# Side-chain changes in a nanobody against a D-Ala-D-Ala carboxypeptidase

The target is a serine-type D-Ala-D-Ala carboxypeptidase from Enterobacterales, an enzyme that trims cell-wall peptides. The binder is a 120-residue nanobody.

Target sequence: MNADARRDPASLTKMMTSYVIGQSIKAGKITPNDMVTVGQDAWATGNPVFKGSSLMFLKPGDRVAVSELNRGIILQSGNDACVAMADYVAGSQDAFVGLMNNYVNALGLKNTHFGTVHGLDAAGQFSSARDMALIGQALIRDVPEEYATYKEKEFTFNNIRQTNRNGLLWDTSLNVDGIKTGHTESAGYNLVASATEGQMRLISAVMGGHTYKAVKLK

Starting nanobody: DVQLVESGGGLVQPGGSLRLSCAASGDLSRARFVGWYRQAPGKQRELVATIFLDEGEIYADSVKGRFTISRDNAKNTVYLQMNSLRPEDTAVYYCNAFAREEGSPPDNYWGQGTLVTVSS

Predicted structure:
């Protein structure tokens, strides 16, 4: 078990995507009510990078609120929503990845580098169980309004109801309020979870058999 | 409406320098980001550099150490200083800014582009 082993983060990448979005909202640079016009690179069925992946089924020209795209990212792991938000927040996916990696450096993450806004297969991207748990801590600490969405159990988009992929939210014996699951063929199954008990918060990260746990005061 | 106008392009020899300017009709001091992109013939438009309000600067790996983005809020202008130019830097360079105009949705605005040719 090695908490610092470098692994493909898969959809856990979206935790950093959420962190950047949350920082942008907190700073007043975008608002939840802003209407995003979906571009060609976020076209769910037209962009081959998305084939077989988790999607909101966005189409070019759709106008979608920041709050709806954010829920699609958080609850449904929508890869197209990540691209639409990245273009809106930073002008391009490459610019947004630059912001993600600036936050990697600012948070002191030693075993993390992002190459995509969504975690779909790309050369050179990696993280560790420890670093992903630290990103989870940063979500909770720095962008609590963004983190509050992680406990939502469902949302409806285009008349299609979707449930949060984090099944731990339904366990009544636990007080879980986040965070994210992920999968790729190279990474296997990944999970970052957070729960509270009394004045304490536990954050747990699992990445392809490597684990890290932290206990923090609330 | 926000209008962005690039200037400073031209023909330059390898190893040379150019400074691109992007003048704006709207107030860029509150723009969430301003940046430069480039498109060579037959290729997709790619990031060159972006400067974010209070979040620093991002450069493409291919230009790090050679290009510098800056903004002058008093002149409402964004610059791209390009040093040690190479033939592969040949492209049309586009200025980009995210602006919020009264009566319009916030959106990205793009200039018409300025051609940079690096050739002996």

Numbering runs sequentially along each chain, without an antibody scheme. The target site centers on a largely helical stretch from Asp87 to Asn102, bordered by loop residues Lys29, Ile30 and Asp34 and strand residues Met35, Thr37 and Arg63.

All structures and binding effects here are computed, not measured. Each candidate is compared with the parent, the best design up to that point.

## 1. Phe33→Arg

With Phe33→Arg, predicted binding suffers badly. In the parent, this CDR1 ring rests on target Val89, Ala90 and Gly91. The candidate has no reliable docked position, plausibly because a flexible, charged side chain suits that nonpolar patch poorly.

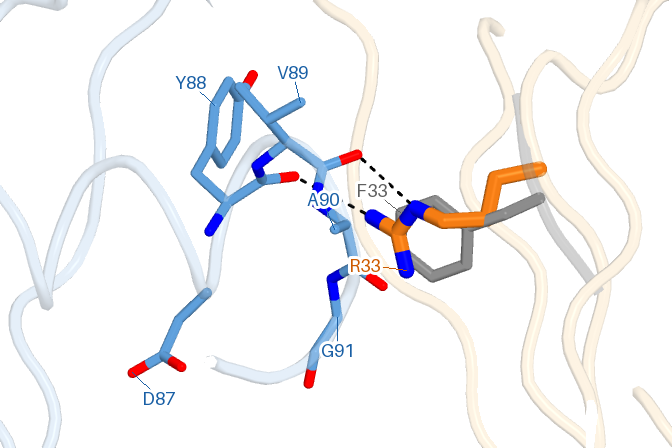
Phe33→Arg near target Val89, Ala90 and Gly91, with the old side chain gray, the new one orange and target residues blue. Throughout, dashed lines are the polar contacts of just the one model drawn; the discussion ignores those that don't recur across predictions.

## 2. Arg32→Gln

The Arg32→Gln candidate is predicted to bind far more weakly than the parent. Arg32, in CDR1, hydrogen-bonds to the backbone of target Lys29 and Tyr88 and lies against Lys29. Shorter, neutral glutamine probably cannot bridge both segments, and no dependable complex emerges.

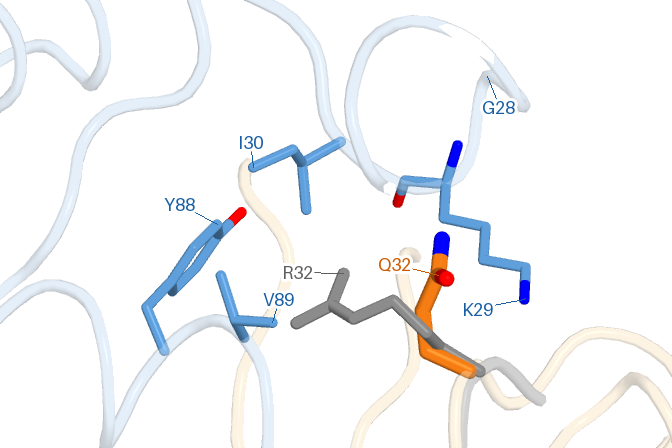
Arg32→Gln overlaid on the parent's pose, near target Lys29 and Tyr88.

## 3. Phe33→Asp

Against the target, the Phe33→Asp form performs far worse than the parent in the model. Its placement is uncertain. Aspartate likely covers little of target Val89, Ala90 and Gly91, and burying its charge would be costly.

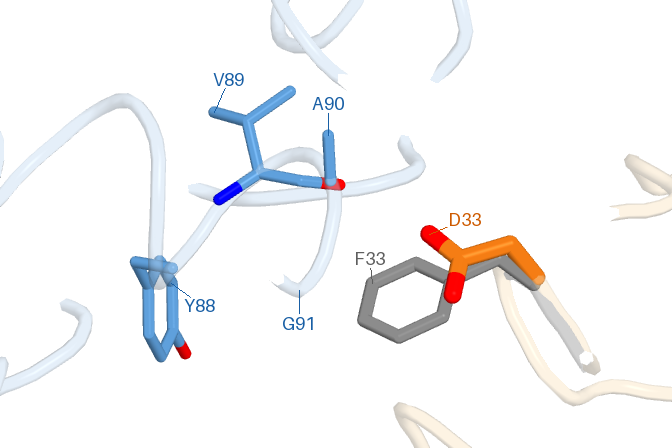
Phe33→Asp overlaid on the parent's pose, near target Val89, Ala90 and Gly91.

## 4. Arg32→Val

For Arg32→Val, computed affinity is sharply down. Valine's side chain cannot donate the hydrogen bonds that arginine makes to the target backbone at Lys29 and Tyr88, which may be why docking becomes unreliable.

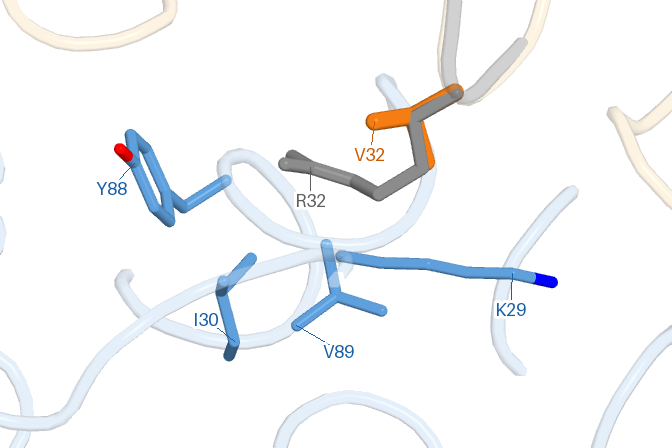
Arg32→Val overlaid on the parent's pose, near target Lys29, Ile30 and Tyr88.

## 5. Pro106→Val

Should the binder carry Pro106→Val, its affinity is expected to rise. Neither residue at this CDR3 position touches the target consistently, so contacts do not explain the gain. Removing proline's backbone constraint may let the loop settle differently. This candidate becomes the parent.

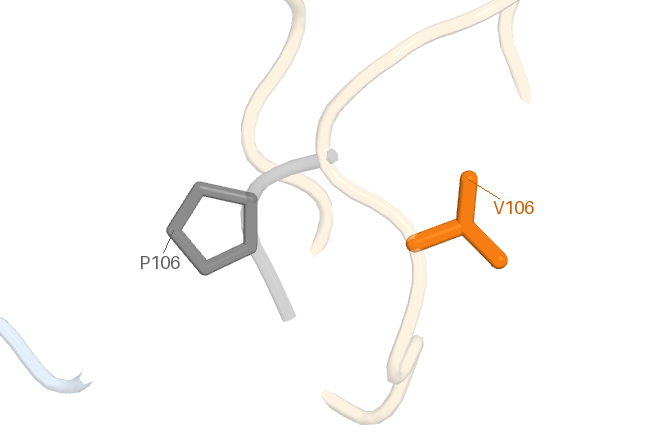
Pro106→Val, with the parent overlaid on the new pose and no target residue close enough to draw.

## 6. Arg32→Lys, Thr50→Asn and Phe98→Ser

Arg32→Lys, Thr50→Asn and Phe98→Ser, placed together in the parent, shift predicted binding very unfavorably. No convincing complex remains. In the parent, Arg32 bonds to the backbone of target Lys29, Tyr88 and Val89, Thr50 in CDR2 grazes target Ala90 and Ala95, and Phe98 in CDR3 leans on target Tyr88. Lysine keeps the charge but has fewer hydrogen-bond donors, and serine lacks the ring. No single change can be blamed.

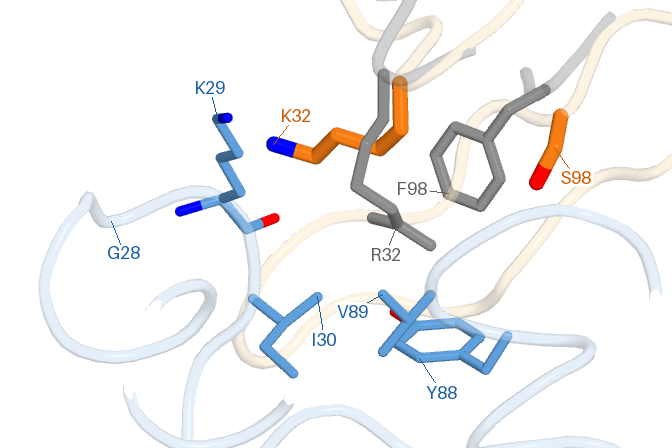
Arg32→Lys and Phe98→Ser overlaid on the parent's pose, near target Lys29, Tyr88 and Val89.

## 7. Asn108→Thr

With Asn108→Thr, predicted binding improves. Asparagine in CDR3 brushes target Asp87 and Gly91, while threonine brushes only Asp87. Binder Arg32 gains a hydrogen bond to target Ser24 but loses its backbone bonds to Lys29 and Tyr88 and its contact with Ile30. These shifts offer no clear reason for the gain. Thr108 is carried forward.

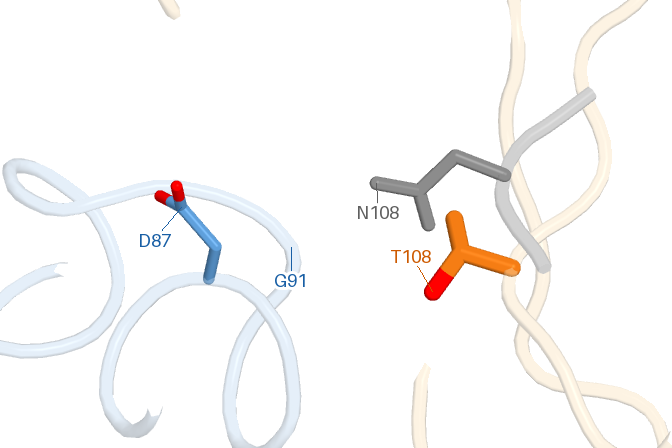
Asn108→Thr beside target Asp87 and Gly91.

## 8. Asp54→Asn

The Asp54→Asn candidate is predicted to bind more weakly than the parent. Aspartate in CDR2 lightly touches target Lys29, whereas neutral asparagine holds no lasting contact. Binder Arg32 also trades its bonds to target Ser24 and Val89 for one to the Tyr88 backbone. Giving up the attraction to Lys29 with nothing in its place may explain the decline.

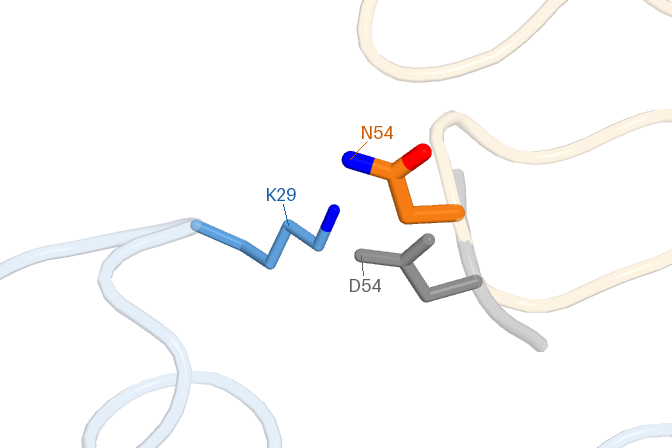
Asp54→Asn beside target Lys29.

## 9. Asp54→Tyr

Against the target, the Asp54→Tyr form is modelled on a par with the parent. The ring settles against target Lys29, so packing may compensate for the missing charge. Nearby, binder Glu55 gains contact with Lys29 but loses its hydrogen bond to target Tyr103. The parent keeps Asp54.

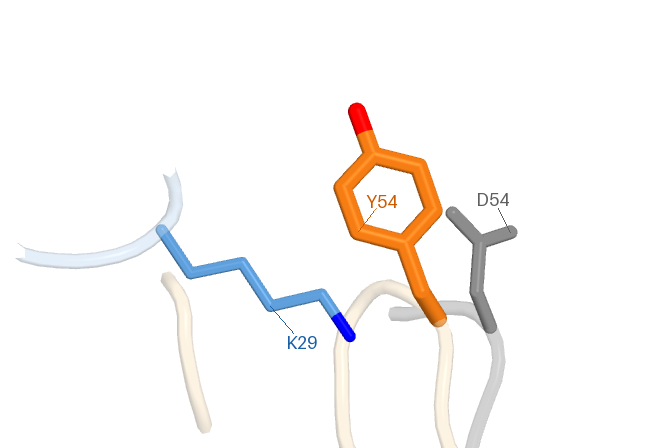
Asp54→Tyr beside target Lys29.

## 10. Arg32→Asp

For Arg32→Asp, computed affinity drops steeply. In this parent, Arg32 bonds to target Ser24 and the Val89 backbone despite sitting near the positive Lys29. Aspartate might seem a better partner for that lysine, yet the candidate finds no credible binding position. Reach and hydrogen-bond donation appear to matter more than charge pairing.

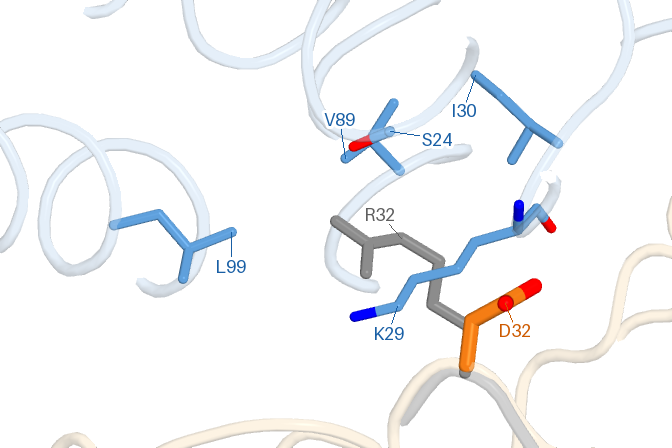
Arg32→Asp overlaid on the parent's pose, near target Ser24, Lys29 and Val89.

## 11. Phe33→Ile

Should the binder carry Phe33→Ile, its affinity is expected to fall a long way. Isoleucine is nonpolar, but the model can no longer place the binder with confidence. Target Val89, Ala90 and Gly91 seem to need the broad, flat face of a ring.

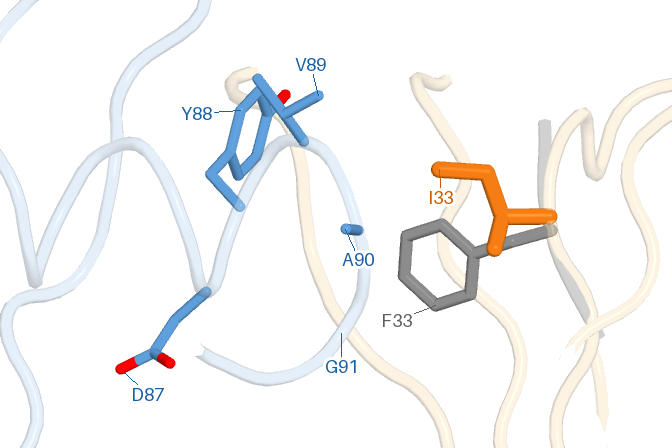
Phe33→Ile overlaid on the parent's pose, near target Val89, Ala90 and Gly91.

## 12. Arg100→Tyr

Arg100→Tyr, placed in the parent, shifts predicted binding strongly for the worse. This CDR3 arginine forms a salt bridge with target Asp34. Uncharged tyrosine cannot reproduce it, a possible reason why no trustworthy complex appears.

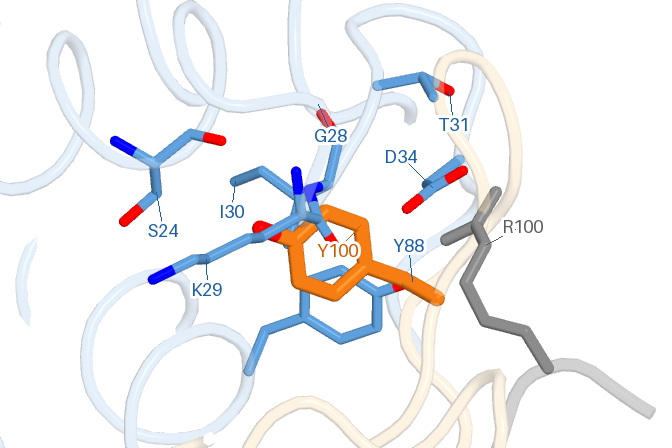
Arg100→Tyr overlaid on the parent's pose, near target Asp34 and Tyr88.

## 13. Phe33→Tyr, Glu57→Leu and Ile58→Val

With Phe33→Tyr, Glu57→Leu and Ile58→Val together, predicted binding improves. Tyr33 keeps a ring on target Val89, Ala90 and Gly91. In CDR2, Leu57 makes a backbone hydrogen bond to target Asn102, where glutamate had no stable contact. Val58 touches target Leu99 as well as Gly98, which isoleucine already reached.

Binder Arg32 also returns to the backbone of target Lys29 and Tyr88, releasing its bonds to Ser24 and Val89. The credit cannot be divided among the changes, and all three enter the parent.

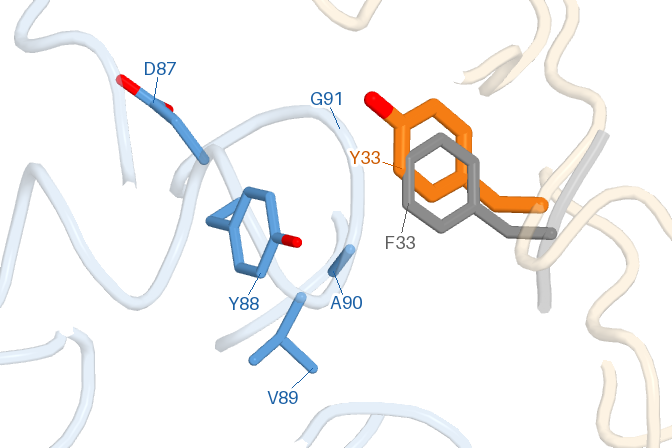
Phe33→Tyr beside target Val89, Ala90 and Gly91.

## 14. Pro105→Glu

The Pro105→Glu candidate is predicted to bind far more weakly than the parent. Proline's backbone, in CDR3, hydrogen-bonds to target Thr37. Glutamate instead forms a salt bridge with target Arg63, while binder Asp54 loses its own with target Lys29. The new ion pair seems a poor trade, perhaps because proline also holds the loop in shape.

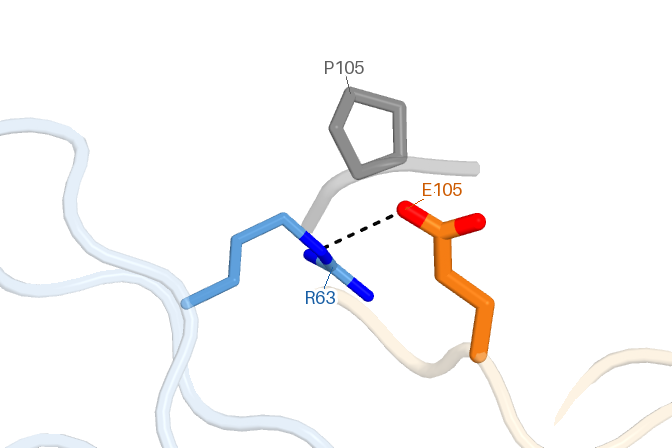
Pro105→Glu near target Arg63, with the parent overlaid on the new pose.

## 15. Gly56→Ile

Against the target, the Gly56→Ile form performs about as well as the parent in the model. This CDR2 glycine makes no persistent contact, and isoleucine only skims target Lys29, Leu99 and Asn102, apparently too lightly to matter. Gly56 stays.

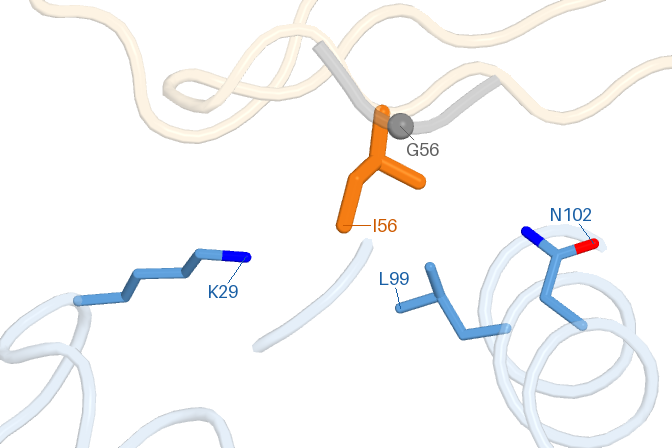
Gly56→Ile near target Lys29, Leu99 and Asn102.

## 16. Arg32→Ile, Asp54→Glu and Arg100→Tyr

For Arg32→Ile, Asp54→Glu and Arg100→Tyr combined, computed affinity is far lower. Docking is again uncertain. Isoleucine cannot make Arg32's bonds to the target backbone. Glutamate lengthens the acid that pairs with target Lys29, and tyrosine replaces an arginine now hydrogen-bonded to target Tyr88. Arg100→Tyr was damaging alone in an earlier parent, but the shares here are unknown.

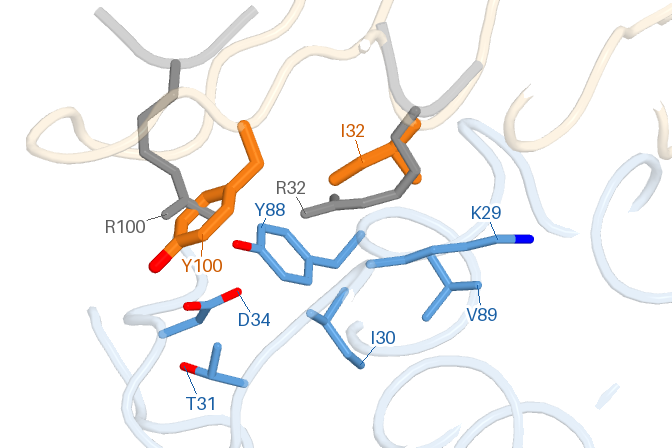
Arg32→Ile and Arg100→Tyr overlaid on the parent's pose, near target Lys29, Asp34 and Tyr88.

## 17. Arg32→Ile, Phe98→Tyr and Asp107→Tyr

Should the binder carry Arg32→Ile, Phe98→Tyr and Asp107→Tyr, its affinity is expected to fall sharply. The model gives no firm placement. Tyr98 adds a hydroxyl to the ring that rests on target Tyr88, and Tyr107 adds bulk in CDR3 where aspartate grazes target Met35 and Tyr88. Losing Arg32's hydrogen bonds is a likely contributor, though none of these changes is tested alone.

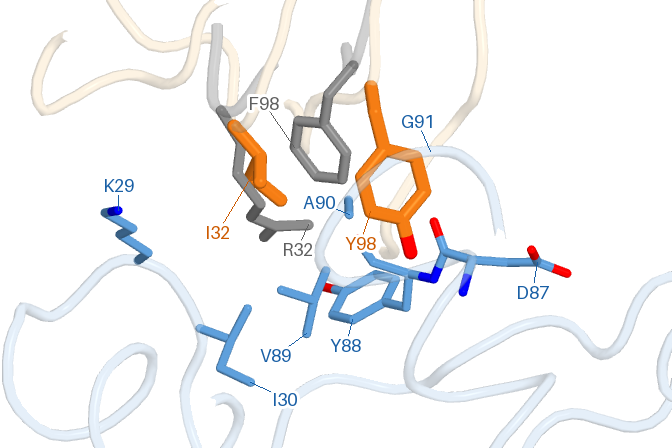
Arg32→Ile and Phe98→Tyr overlaid on the parent's pose, near target Lys29, Tyr88 and Val89.

## The final design and what the target wants

Candidate 13 is the best design, carrying Phe33→Tyr, Glu57→Leu, Ile58→Val, Pro106→Val and Asn108→Thr. It is predicted to bind far better than the start, with a confidently modelled interface.

Final sequence: DVQLVESGGGLVQPGGSLRLSCAASGDLSRARYVGWYRQAPGKQRELVATIFLDEGLVYADSVKGRFTISRDNAKNTVYLQMNSLRPEDTAVYYCNAFAREEGSPVDTYWGQGTLVTVSS

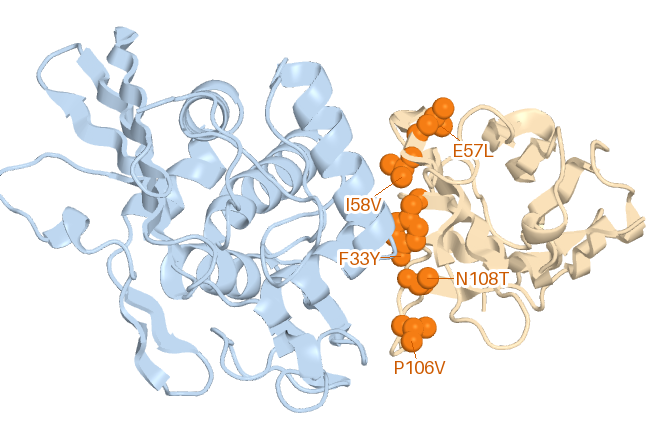
The final complex, with the target pale blue, the binder pale orange and side chains that differ from the start as orange spheres.

The predictions favor two anchors in CDR1: arginine at 32, donating hydrogen bonds to the target backbone around Lys29 and Tyr88, and phenylalanine or tyrosine at 33, covering target Val89 to Gly91. In CDR3 they favor Arg100 near target Asp34 and Tyr88, and Pro105 beside target Thr37. Val106 and Thr108 help for reasons the contacts leave open.

In CDR2, position 54 does well with aspartate or tyrosine against target Lys29, and Leu57 and Val58, favored as a set with Tyr33, meet target Asn102, Gly98 and Leu99. The binder also packs Phe98 on target Tyr88, Phe52 on Ala90 and Leu99, and framework Leu47 on Asp94 and Ala95, while framework Tyr37 hydrogen-bonds to target Ser92. None of those four is varied alone.

The predictions argue against replacing Arg32, putting a charged or aliphatic side chain at 33, swapping Asp54 for asparagine or Arg100 for tyrosine, and trading Pro105 for a salt bridge.